# Designing a minibinder for a Bacillota phosphoesterase

The target is a phosphoesterase from Bacillota bacteria. The site combines an exposed strand, a neighbouring helix and loops rich in charged residues.

Target sequence: MRIGITGDTHGSAQAIRRILQQTPPIELWLHTGDYAADANRLHDATGIKTVRVRGNCDLLDDGSKFDEYLEIEGYKIWLTHGHRYIERNVQADLGYWAKQLGQDIVVFGHTHVPMAEYYAETLLVNPGSPSRPRGGSEPCFAVLTLQAGQTPQVEFFKV

Starting binder, 79 residues: MARFDGLSESEALAFVRRELRRRAPGMSLNEKYPIENYVLNQISPDGDPYIQRRGIRSIEDLRRALDRFLAARERRRRQ

Folding the sequences together gives this model.
């Protein structure tokens, strides 16, 4: 299953259009927040199911939750912006909570820096930002490929 | 307010907050929010095939979940 991942889009319709020009076929979109409402643009343009969470800049209550918990191809996925969990160290703080919550994969945002790495047995995935990259990163998004019994694959796409 | 098998979201949240105040009075908001958000997701069933569903259906289920979280917190504090 191919899962598109973006976040920290910060109201940029252009960034969403560029994602859709660069993306392979996607069956599900995940949006990490900032702004959760940008996920509407993904859904409106594609008709593809989109799951989103609130980020630290999502001040209006639109009914979006701060956390969502998914299960796809036997993998438990925690979708979060991350801002409420990161205190001192991104990997260690998110890894601790992933273990307590029984999650295999954390899909998060907030830093605007792409990440695809393991902390212990937990895969940490940050798509970066397609409009406001930080840490010298390129504007990008991620695609997570899941298949039961196979190692998760993460690929980044420049926009 | 949603109600599920005799346990409303309001009742569950009130129970969680009371237990966290009693059993972990020094717990920060950053420690509380993950627990509260997870519990609310587990009692608010969703027909979505991709959304995880945990069977928190009673105060007993809720208490078992809290015991797990608090035991893990205690282990972390001892490291």
């Amino acid at each position: 299953m191919r899962i598109g991942i973006t976040g920290d889009t910060h109201g940029s319709a252009q960034a969403i259009r560029r994602i859709l020009q660069q993306t392979p076929p996607i069956e599900l979109w995940l949006h990490t927040g900032d702004y959760a409402a940008d996920a509407n643009r993904l859904h409106d343009a594609t008709g593809i199911k989109t799951v989103r969470v609130r980020g630290n800049c999502d001040l209006l209550d639109d009914g979006s939750k701060f956390d969502e918990y998914l299960e796809i191809e036997g993998y438990k996925i925690w979708l979060t912006h991350g801002h409420r969990y990161i205190e001192r160290n991104v990997q260690a703080d998110l890894g601790y909570w992933a273990k307590q919550l029984g999650q295999d994969i954390v899909v998060f945002g907030h830093t605007h820096v792409p990440m695809a790495e393991y902390y212990a047995e937990t895969l940490l995935v940050n798509p970066g930002s397609p409009s406001r990259p930080r840490g010298g990163s390129e504007p990008c998004f991620a695609v997570l490929t899941l298949q039961a019994g196979q190692t998760p694959q993460v690929e980044f796409f420049k926009v | 307010m949603a109600r599920f098998d005799g346990l409303s979201e309001s009742e569950a949240l009130a129970f969680v907050r009371r237990e966290l105040r009693r059993r972990a009075p020094g717990m920060s908001l950053n420690e509380k929010y993950p627990i509260e958000n997870y519990v609310l997701n587990q009692i608010s069933p969703d027909g979505d095939p991709y959304i995880q569903r945990r069977g928190i259906r009673s105060i007993e289920d809720l208490r078992r979940a809290l015991d797990r979280f608090l035991a893990a917190r205690e282990r972390r504090r001892r490291q």

The binder's second helix lies across target Y69, Y85 and W97. The following loop pairs with the target strand around E71, and the third helix meets target Y96, Q100 and L101. All structures and binding outcomes here are computed, not measured.

## Y33D and P34V

In the binder's second helix, Y33 rests against target R84, and P34 against target Y85 and W97. How does the Y33D, P34V variant stack up against the starting design?

Roughly level in predicted binding, so neither edit is kept. D33 forms a salt bridge with target R84, and V34 additionally reaches target L101. These gains may merely offset the loss of the aromatic ring.

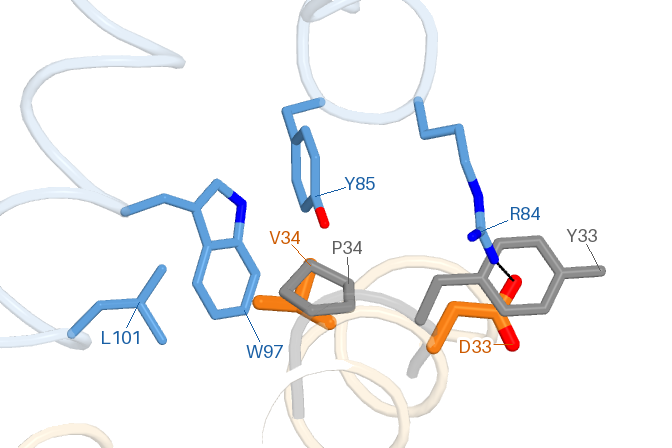
P34V and Y33D beside target R84, Y85, W97 and L101, with old side chains gray, new ones orange and target residues blue. Throughout, dashed lines are the polar contacts of just the one model drawn; only those that persist from model to model count as bonds in the text.

## P34A and N41Q

Binder P34 touches target Y85 and W97, while N41, further along the helix, hydrogen-bonds to target K65 and touches Y69. Does P34A with N41Q improve binding?

No, predicted binding declines. The variant cannot be placed reliably on the target, so contacts cannot tell us why.

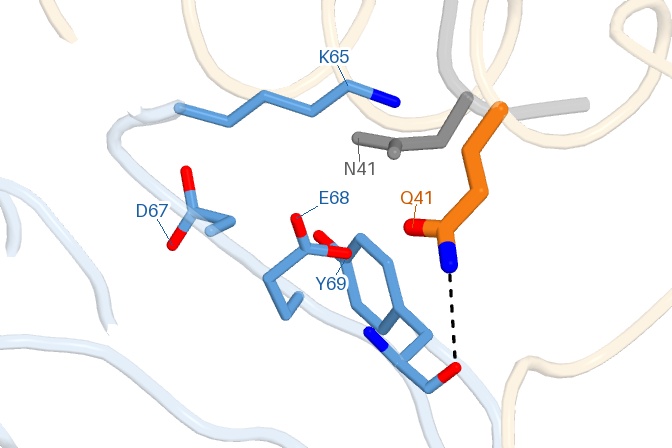
N41Q beside target K65, D67, E68 and Y69.

## N30S and N37S

Two second-helix asparagines, N30 and N37, hydrogen-bond to target E87 and D67 respectively. Does changing both to serine favour binding or disfavour it?

It favours predicted binding, and this variant becomes the running best. Each serine keeps the hydrogen bond and also nestles against its acidic partner. Shorter donors may fit more snugly, though either edit could be responsible.

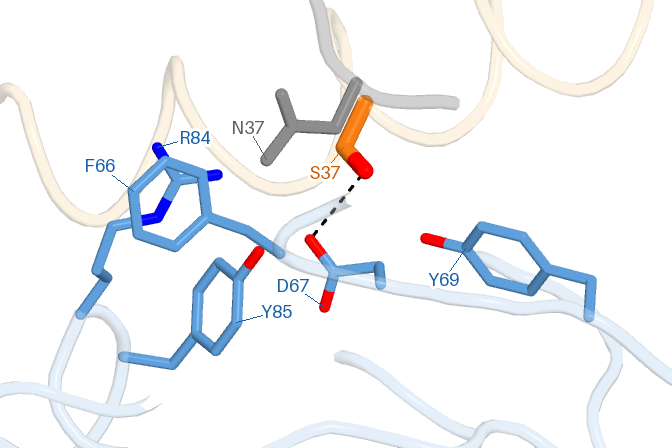
N37S among target F66, D67, Y69, R84 and Y85.

## P34V and R53P

Binder P34 sits against target Y85 and W97, whereas loop residue R53 has no lasting partner. Should we prioritize P34V with R53P?

Yes, predicted binding rises, and both edits carry forward. V34 adds target L101, and P53 grazes target E71. Binder S30 and R76 gain hydrogen bonds to the target's R84 backbone and Y96 respectively, while binder I35 leaves target W97. Valine may fill the hydrophobic patch and proline may stiffen the loop, but their effects are not separated.

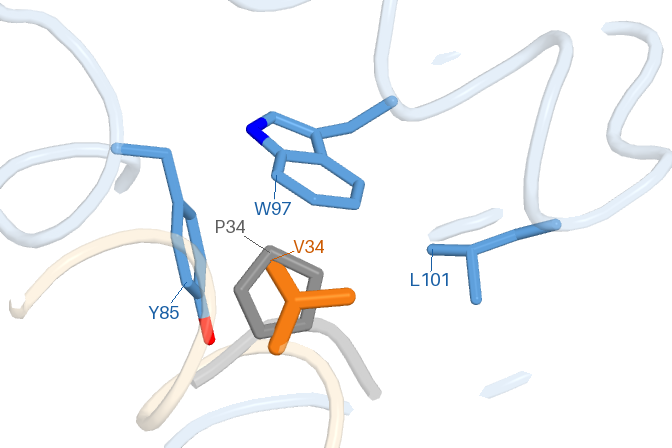
P34V beside target Y85, W97 and L101.

## S28H and P53N

Binder loop residues S28 and P53 only brush target E87 and E71 respectively. Would S28H with P53N make the binder better?

Probably not; the prediction is worse. H28 hydrogen-bonds to target E87, but binder S30 loses its bond to the target's R84 backbone, and N53 finds no stable partner. That lost bond or a looser loop may outweigh the gain.

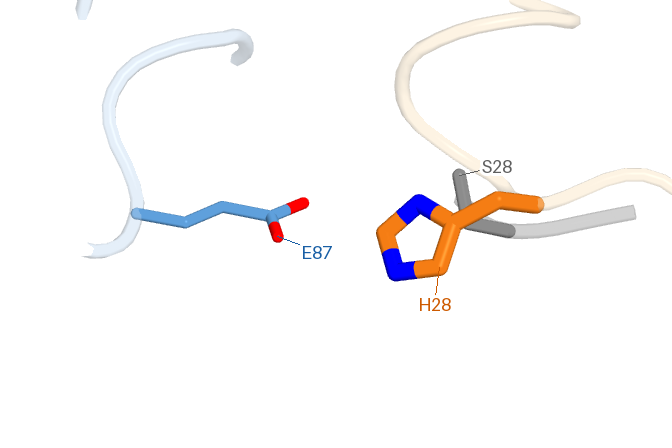
S28H beside target E87.

## Y50S and A72I

Binder loop residue Y50 lies against target M1, L28, K49 and I72 and pairs backbones with E71. In the third helix, A72 skims target Q100. Does Y50S with A72I hold the target more firmly?

No, about as firmly in the model, so the running best stands. S50 hardly meets the target, but binder I51 takes over contacts with target L28 and E71, and the new isoleucine settles against target Q100. These adjustments may compensate for the missing ring.

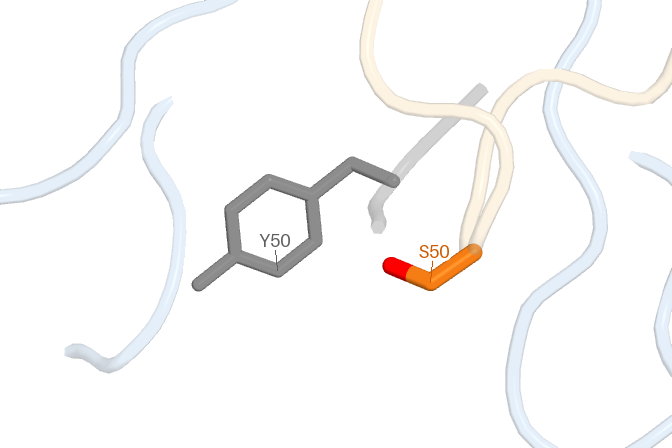
Y50S, with the old binder laid onto the new pose and no target residue close enough to draw.

## Y38F and R76T

Second-helix Y38 contacts target Y69 and L101, and third-helix R76 hydrogen-bonds to target Y96 and Q100. How does Y38F with R76T compare with the running best?

Behind it in predicted binding. F38 keeps the same neighbours, while T76, probably too short, loses both hydrogen bonds. This pair alone cannot show which edit does the harm.

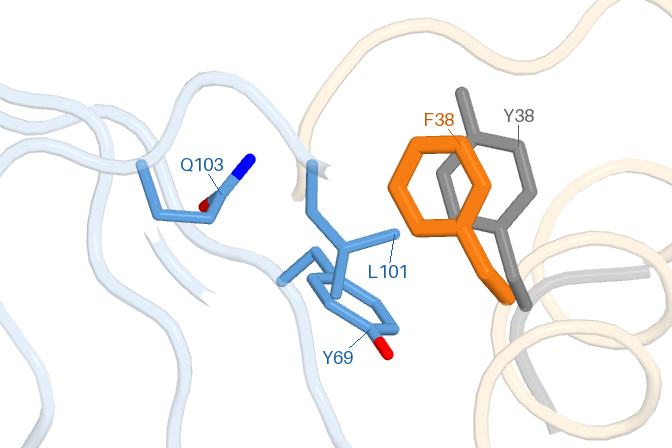
Y38F beside target Y69, L101 and Q103.

## S30N and Y38F

Binder S30 hydrogen-bonds to target E87 and the R84 backbone, while binder Y38 leans on target Y69 and L101. Does S30N with Y38F improve binding?

No, predicted binding declines sharply. F38 retains its contacts, but N30 bonds only to target E87. Asparagine may fit less well than serine beside the target backbone.

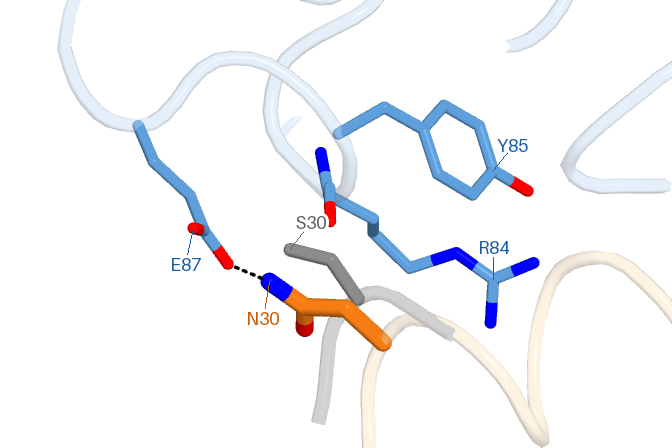
S30N beside target R84, Y85 and E87.

## Y38F

Alone, Y38F removes just the hydroxyl from the binder ring that meets target Y69 and L101. Does that favour binding or disfavour it?

The prediction disfavours it. The ring's partners are unchanged, so contacts do not explain the loss; perhaps the hydroxyl suits the polar rim of this patch. The steeper fall when S30N is included suggests that serine 30 matters too.

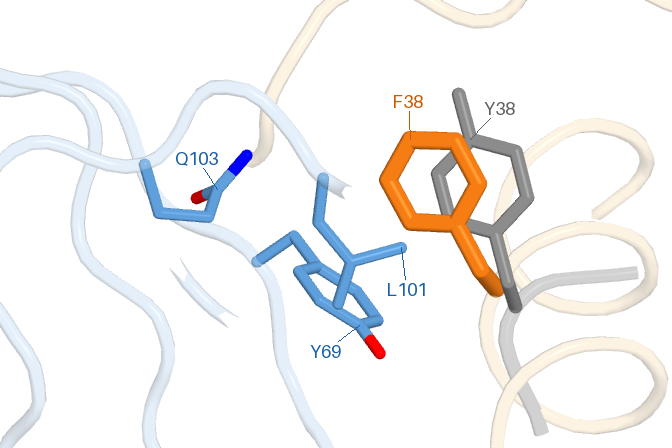
Y38F with target Y69, L101 and Q103.

## S30R

Binder S30 bonds to the target's R84 backbone and acidic E87, and S30R puts a positive charge there. Should we prioritize it?

No, predicted binding falls. R30 makes a salt bridge with target E87 and touches Y85, but the backbone bond disappears and binder Y33 loses target Y85. The bulk probably costs more than the exposed charge pair returns.

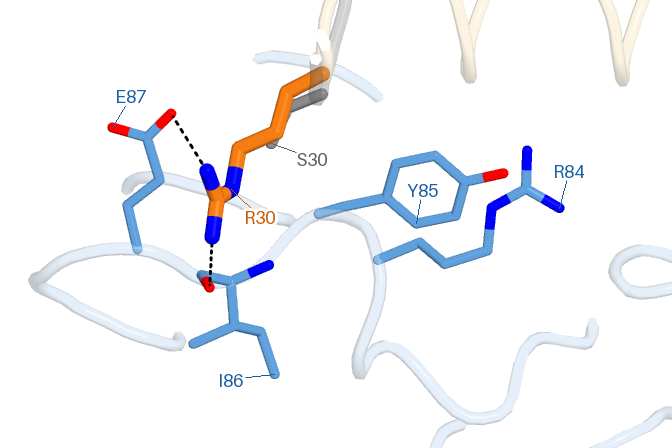
S30R beside target R84, Y85, I86 and E87.

## E31H and S37R

In the second helix, E31 touches target W97 and S37 hydrogen-bonds to target D67. Would E31H with S37R make the binder better?

Probably not; the prediction is far worse. H31 engages target Y96, W97 and Q100, but R37 has no settled partner, and binder S30 loses both hydrogen bonds. A long arginine may displace the helix, though histidine could contribute.

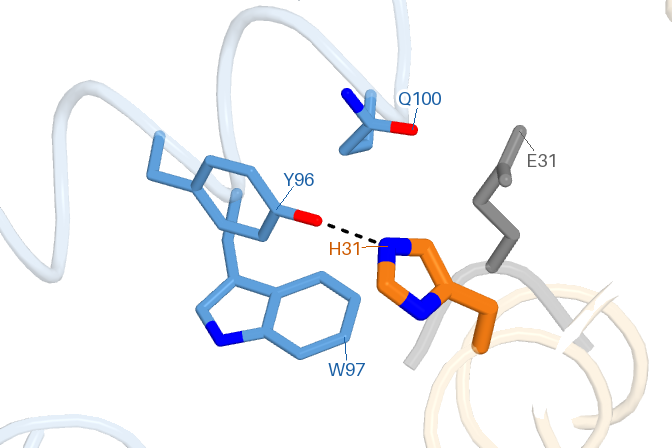
E31H near target Y96, W97 and Q100, with the old binder laid onto the new pose.

## P49G and P53R

The binder's loop prolines P49 and P53 both graze target E71. Does P49G with P53R leave the target more firmly bound?

No, less firmly, according to the model. G49 still grazes target E71, and R53 gains a salt bridge with target E68. Prolines restrict backbone motion, so losing both may make the loop costlier to order on binding.

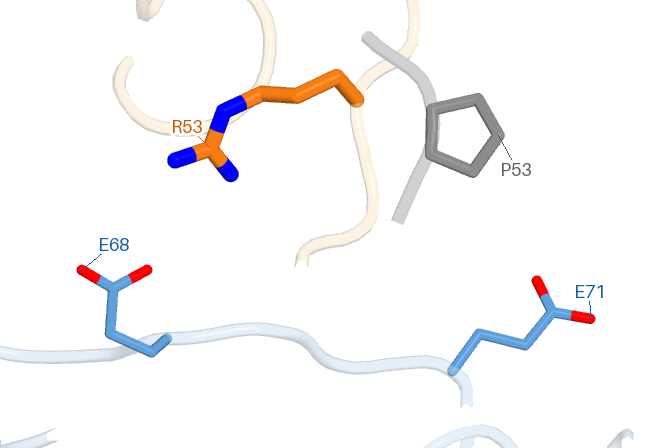
P53R beside target E68 and E71.

## Q52H and R76W

Binder Q52 lies along target Y69, L70, E71 and K76, hydrogen-bonding to the strand's backbone and to Q103. Binder R76 bonds to target Y96 and Q100. How does Q52H with R76W stack up against the running best?

Far behind it in predicted binding. H52 keeps its backbone pairing but loses target K76 and the bonds to target L70 and Q103. W76 loses the bond to target Y96. The missing polar links plausibly explain the drop, although neither edit is isolated.

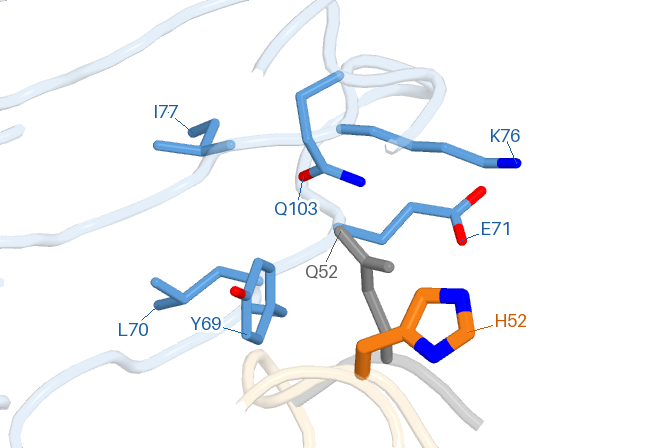
Q52H among target Y69, L70, E71, K76, I77 and Q103.

## D48N

Binder loop residue D48 forms a salt bridge with target K49, and D48N removes its charge while keeping its size. Does binding improve?

Yes, predicted binding improves, giving a new running best. N48 hydrogen-bonds to target E68 and the Y69 backbone. Binder P49 now meets target K49, and binder Y50 meets target L70, though some contacts elsewhere lapse. Unlike aspartate, the amide donates hydrogen bonds, which probably suits this acidic strand.

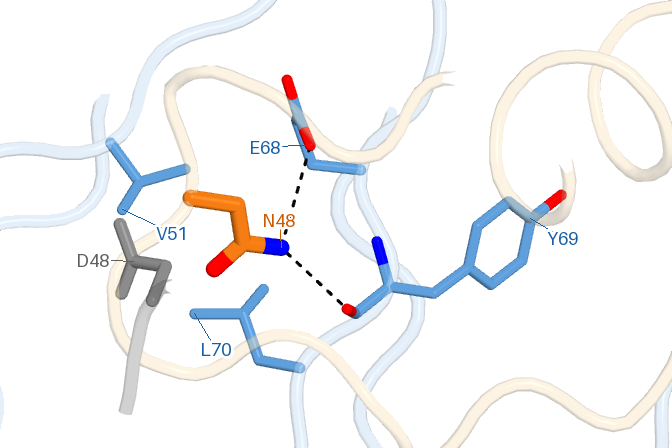
D48N near target V51, E68, Y69 and L70, with the old binder laid onto the new pose.

## L29D and G47S

Neither second-helix L29 nor loop residue G47 touches the target consistently. Does L29D with G47S favour binding or disfavour it?

The prediction favours it, and both edits are kept. S47 hydrogen-bonds to target K65 and E68, while D29 still lacks a partner. The serine offers the more visible explanation, but an indirect benefit from aspartate remains possible.

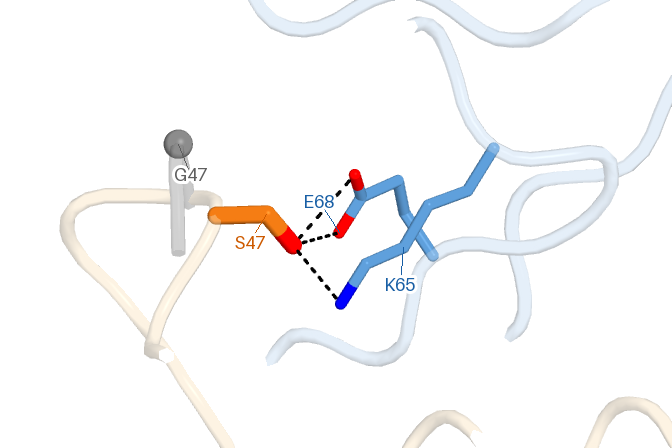
G47S beside target K65 and E68.

## Y33S and Q52W

Binder Y33 rests on target R84 and Y85, and binder Q52 now bonds to target Q103 and the L70 and I77 backbones. Should we prioritize Y33S with Q52W?

No, predicted binding falls steeply. No trustworthy arrangement of the complex emerges, so lost packing at 33 and crowding at 52 are only guesses.

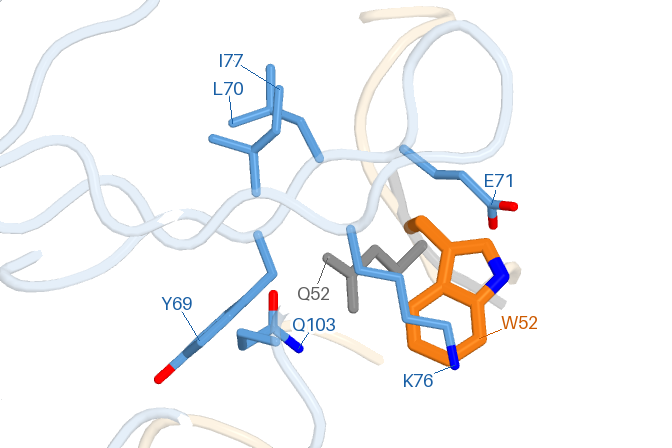
Q52W among target Y69, L70, E71, K76, I77 and Q103.

## S30F and A72W

Binder S30 sits against target Y85 and bonds to E87, while binder A72 touches target Q100. Would S30F with A72W make the binder better?

Probably not; it looks far worse in the model, and its position on the target is uncertain. One or both rings may be too large, but there are no dependable contacts to confirm this.

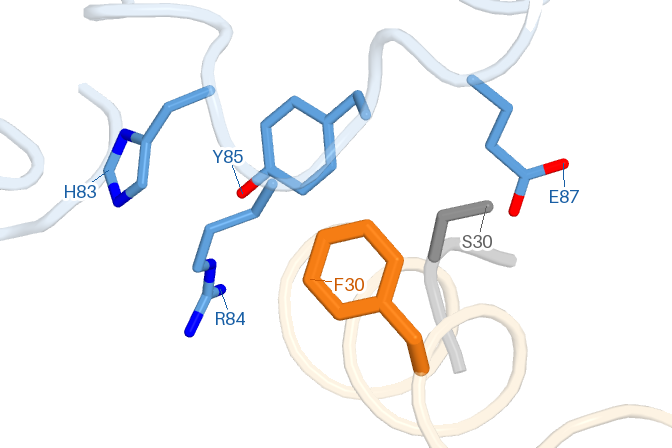
S30F near target H83, R84, Y85 and E87, with the variant laid onto the earlier design's pose.

## V34F and Q52Y

Binder V34 contacts target Y85, W97 and L101, and binder Q52 bonds to target L70, I77 and Q103. Does V34F with Q52Y hold the target more firmly?

No, the predicted hold is much weaker. F34 adds target W78. Y52 keeps the bond to target Q103 and pairs backbones with target Y69, but loses the bonds to target L70 and I77. Binder S30, Y33 and N48 also shed contacts, suggesting that the larger rings disturb the wider fit.

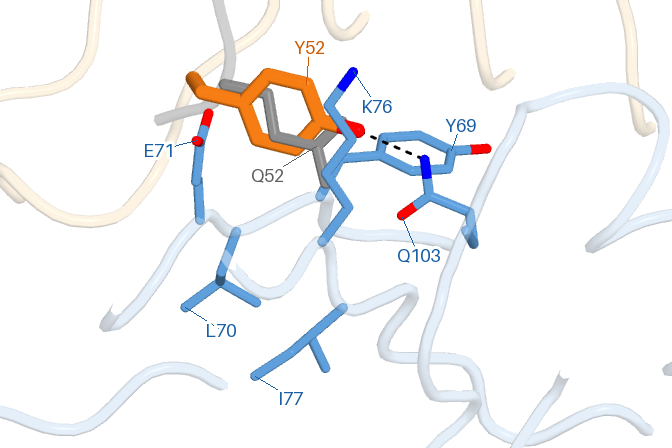
Q52Y among target Y69, L70, E71, K76, I77 and Q103.

## What this target wants from a binder

The best design carries L29D, N30S, P34V, N37S, G47S, D48N and R53P, and is predicted to bind far better than the start, with a confidently modelled interface.

Final sequence: MARFDGLSESEALAFVRRELRRRAPGMSDSEKYVIESYVLNQISPDSNPYIQPRGIRSIEDLRRALDRFLAARERRRRQ

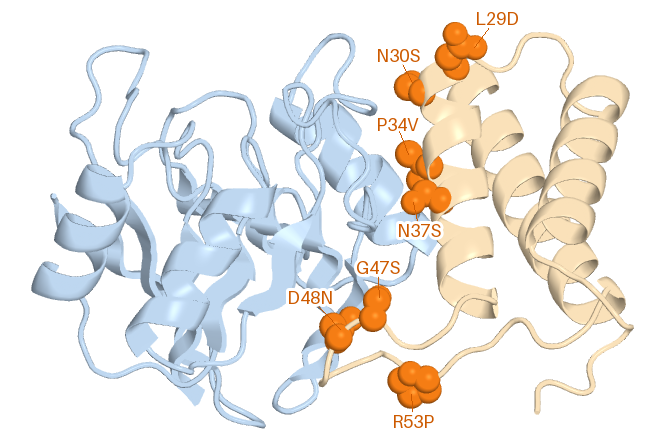
The final complex, with the target pale blue, the binder pale orange and side chains that differ from the start as orange spheres.

Along the binder's second helix, the predictions favour a hydrophobic centre with small polar residues beside it. V34 and Y38 cover target Y69, Y85, W97 and L101, while S30 and S37 bond to target E87 and D67. Single edits support tyrosine over phenylalanine at 38, and serine over arginine at 30.

In the binder's loop, they favour neutral hydrogen-bonding side chains along the target strand, namely S47, N48 and Q52, with prolines at 49 and 53 probably holding the shape. Of these, only N48 is tested alone. Binder Y50 appears replaceable despite its broad contacts, at least alongside A72I. On the third helix, F69, A72 and R76 complete the interface against the target helix from D93 to L101.

The predictions discourage variants with bulky residues at binder positions 30 or 37, or rings in place of Q52, although most of that evidence comes from paired edits. They also give little reason to chase salt bridges: variants introducing one at 30, 33 or 53 bring no gain, whereas trading one at 48 for hydrogen bonds improves predicted binding.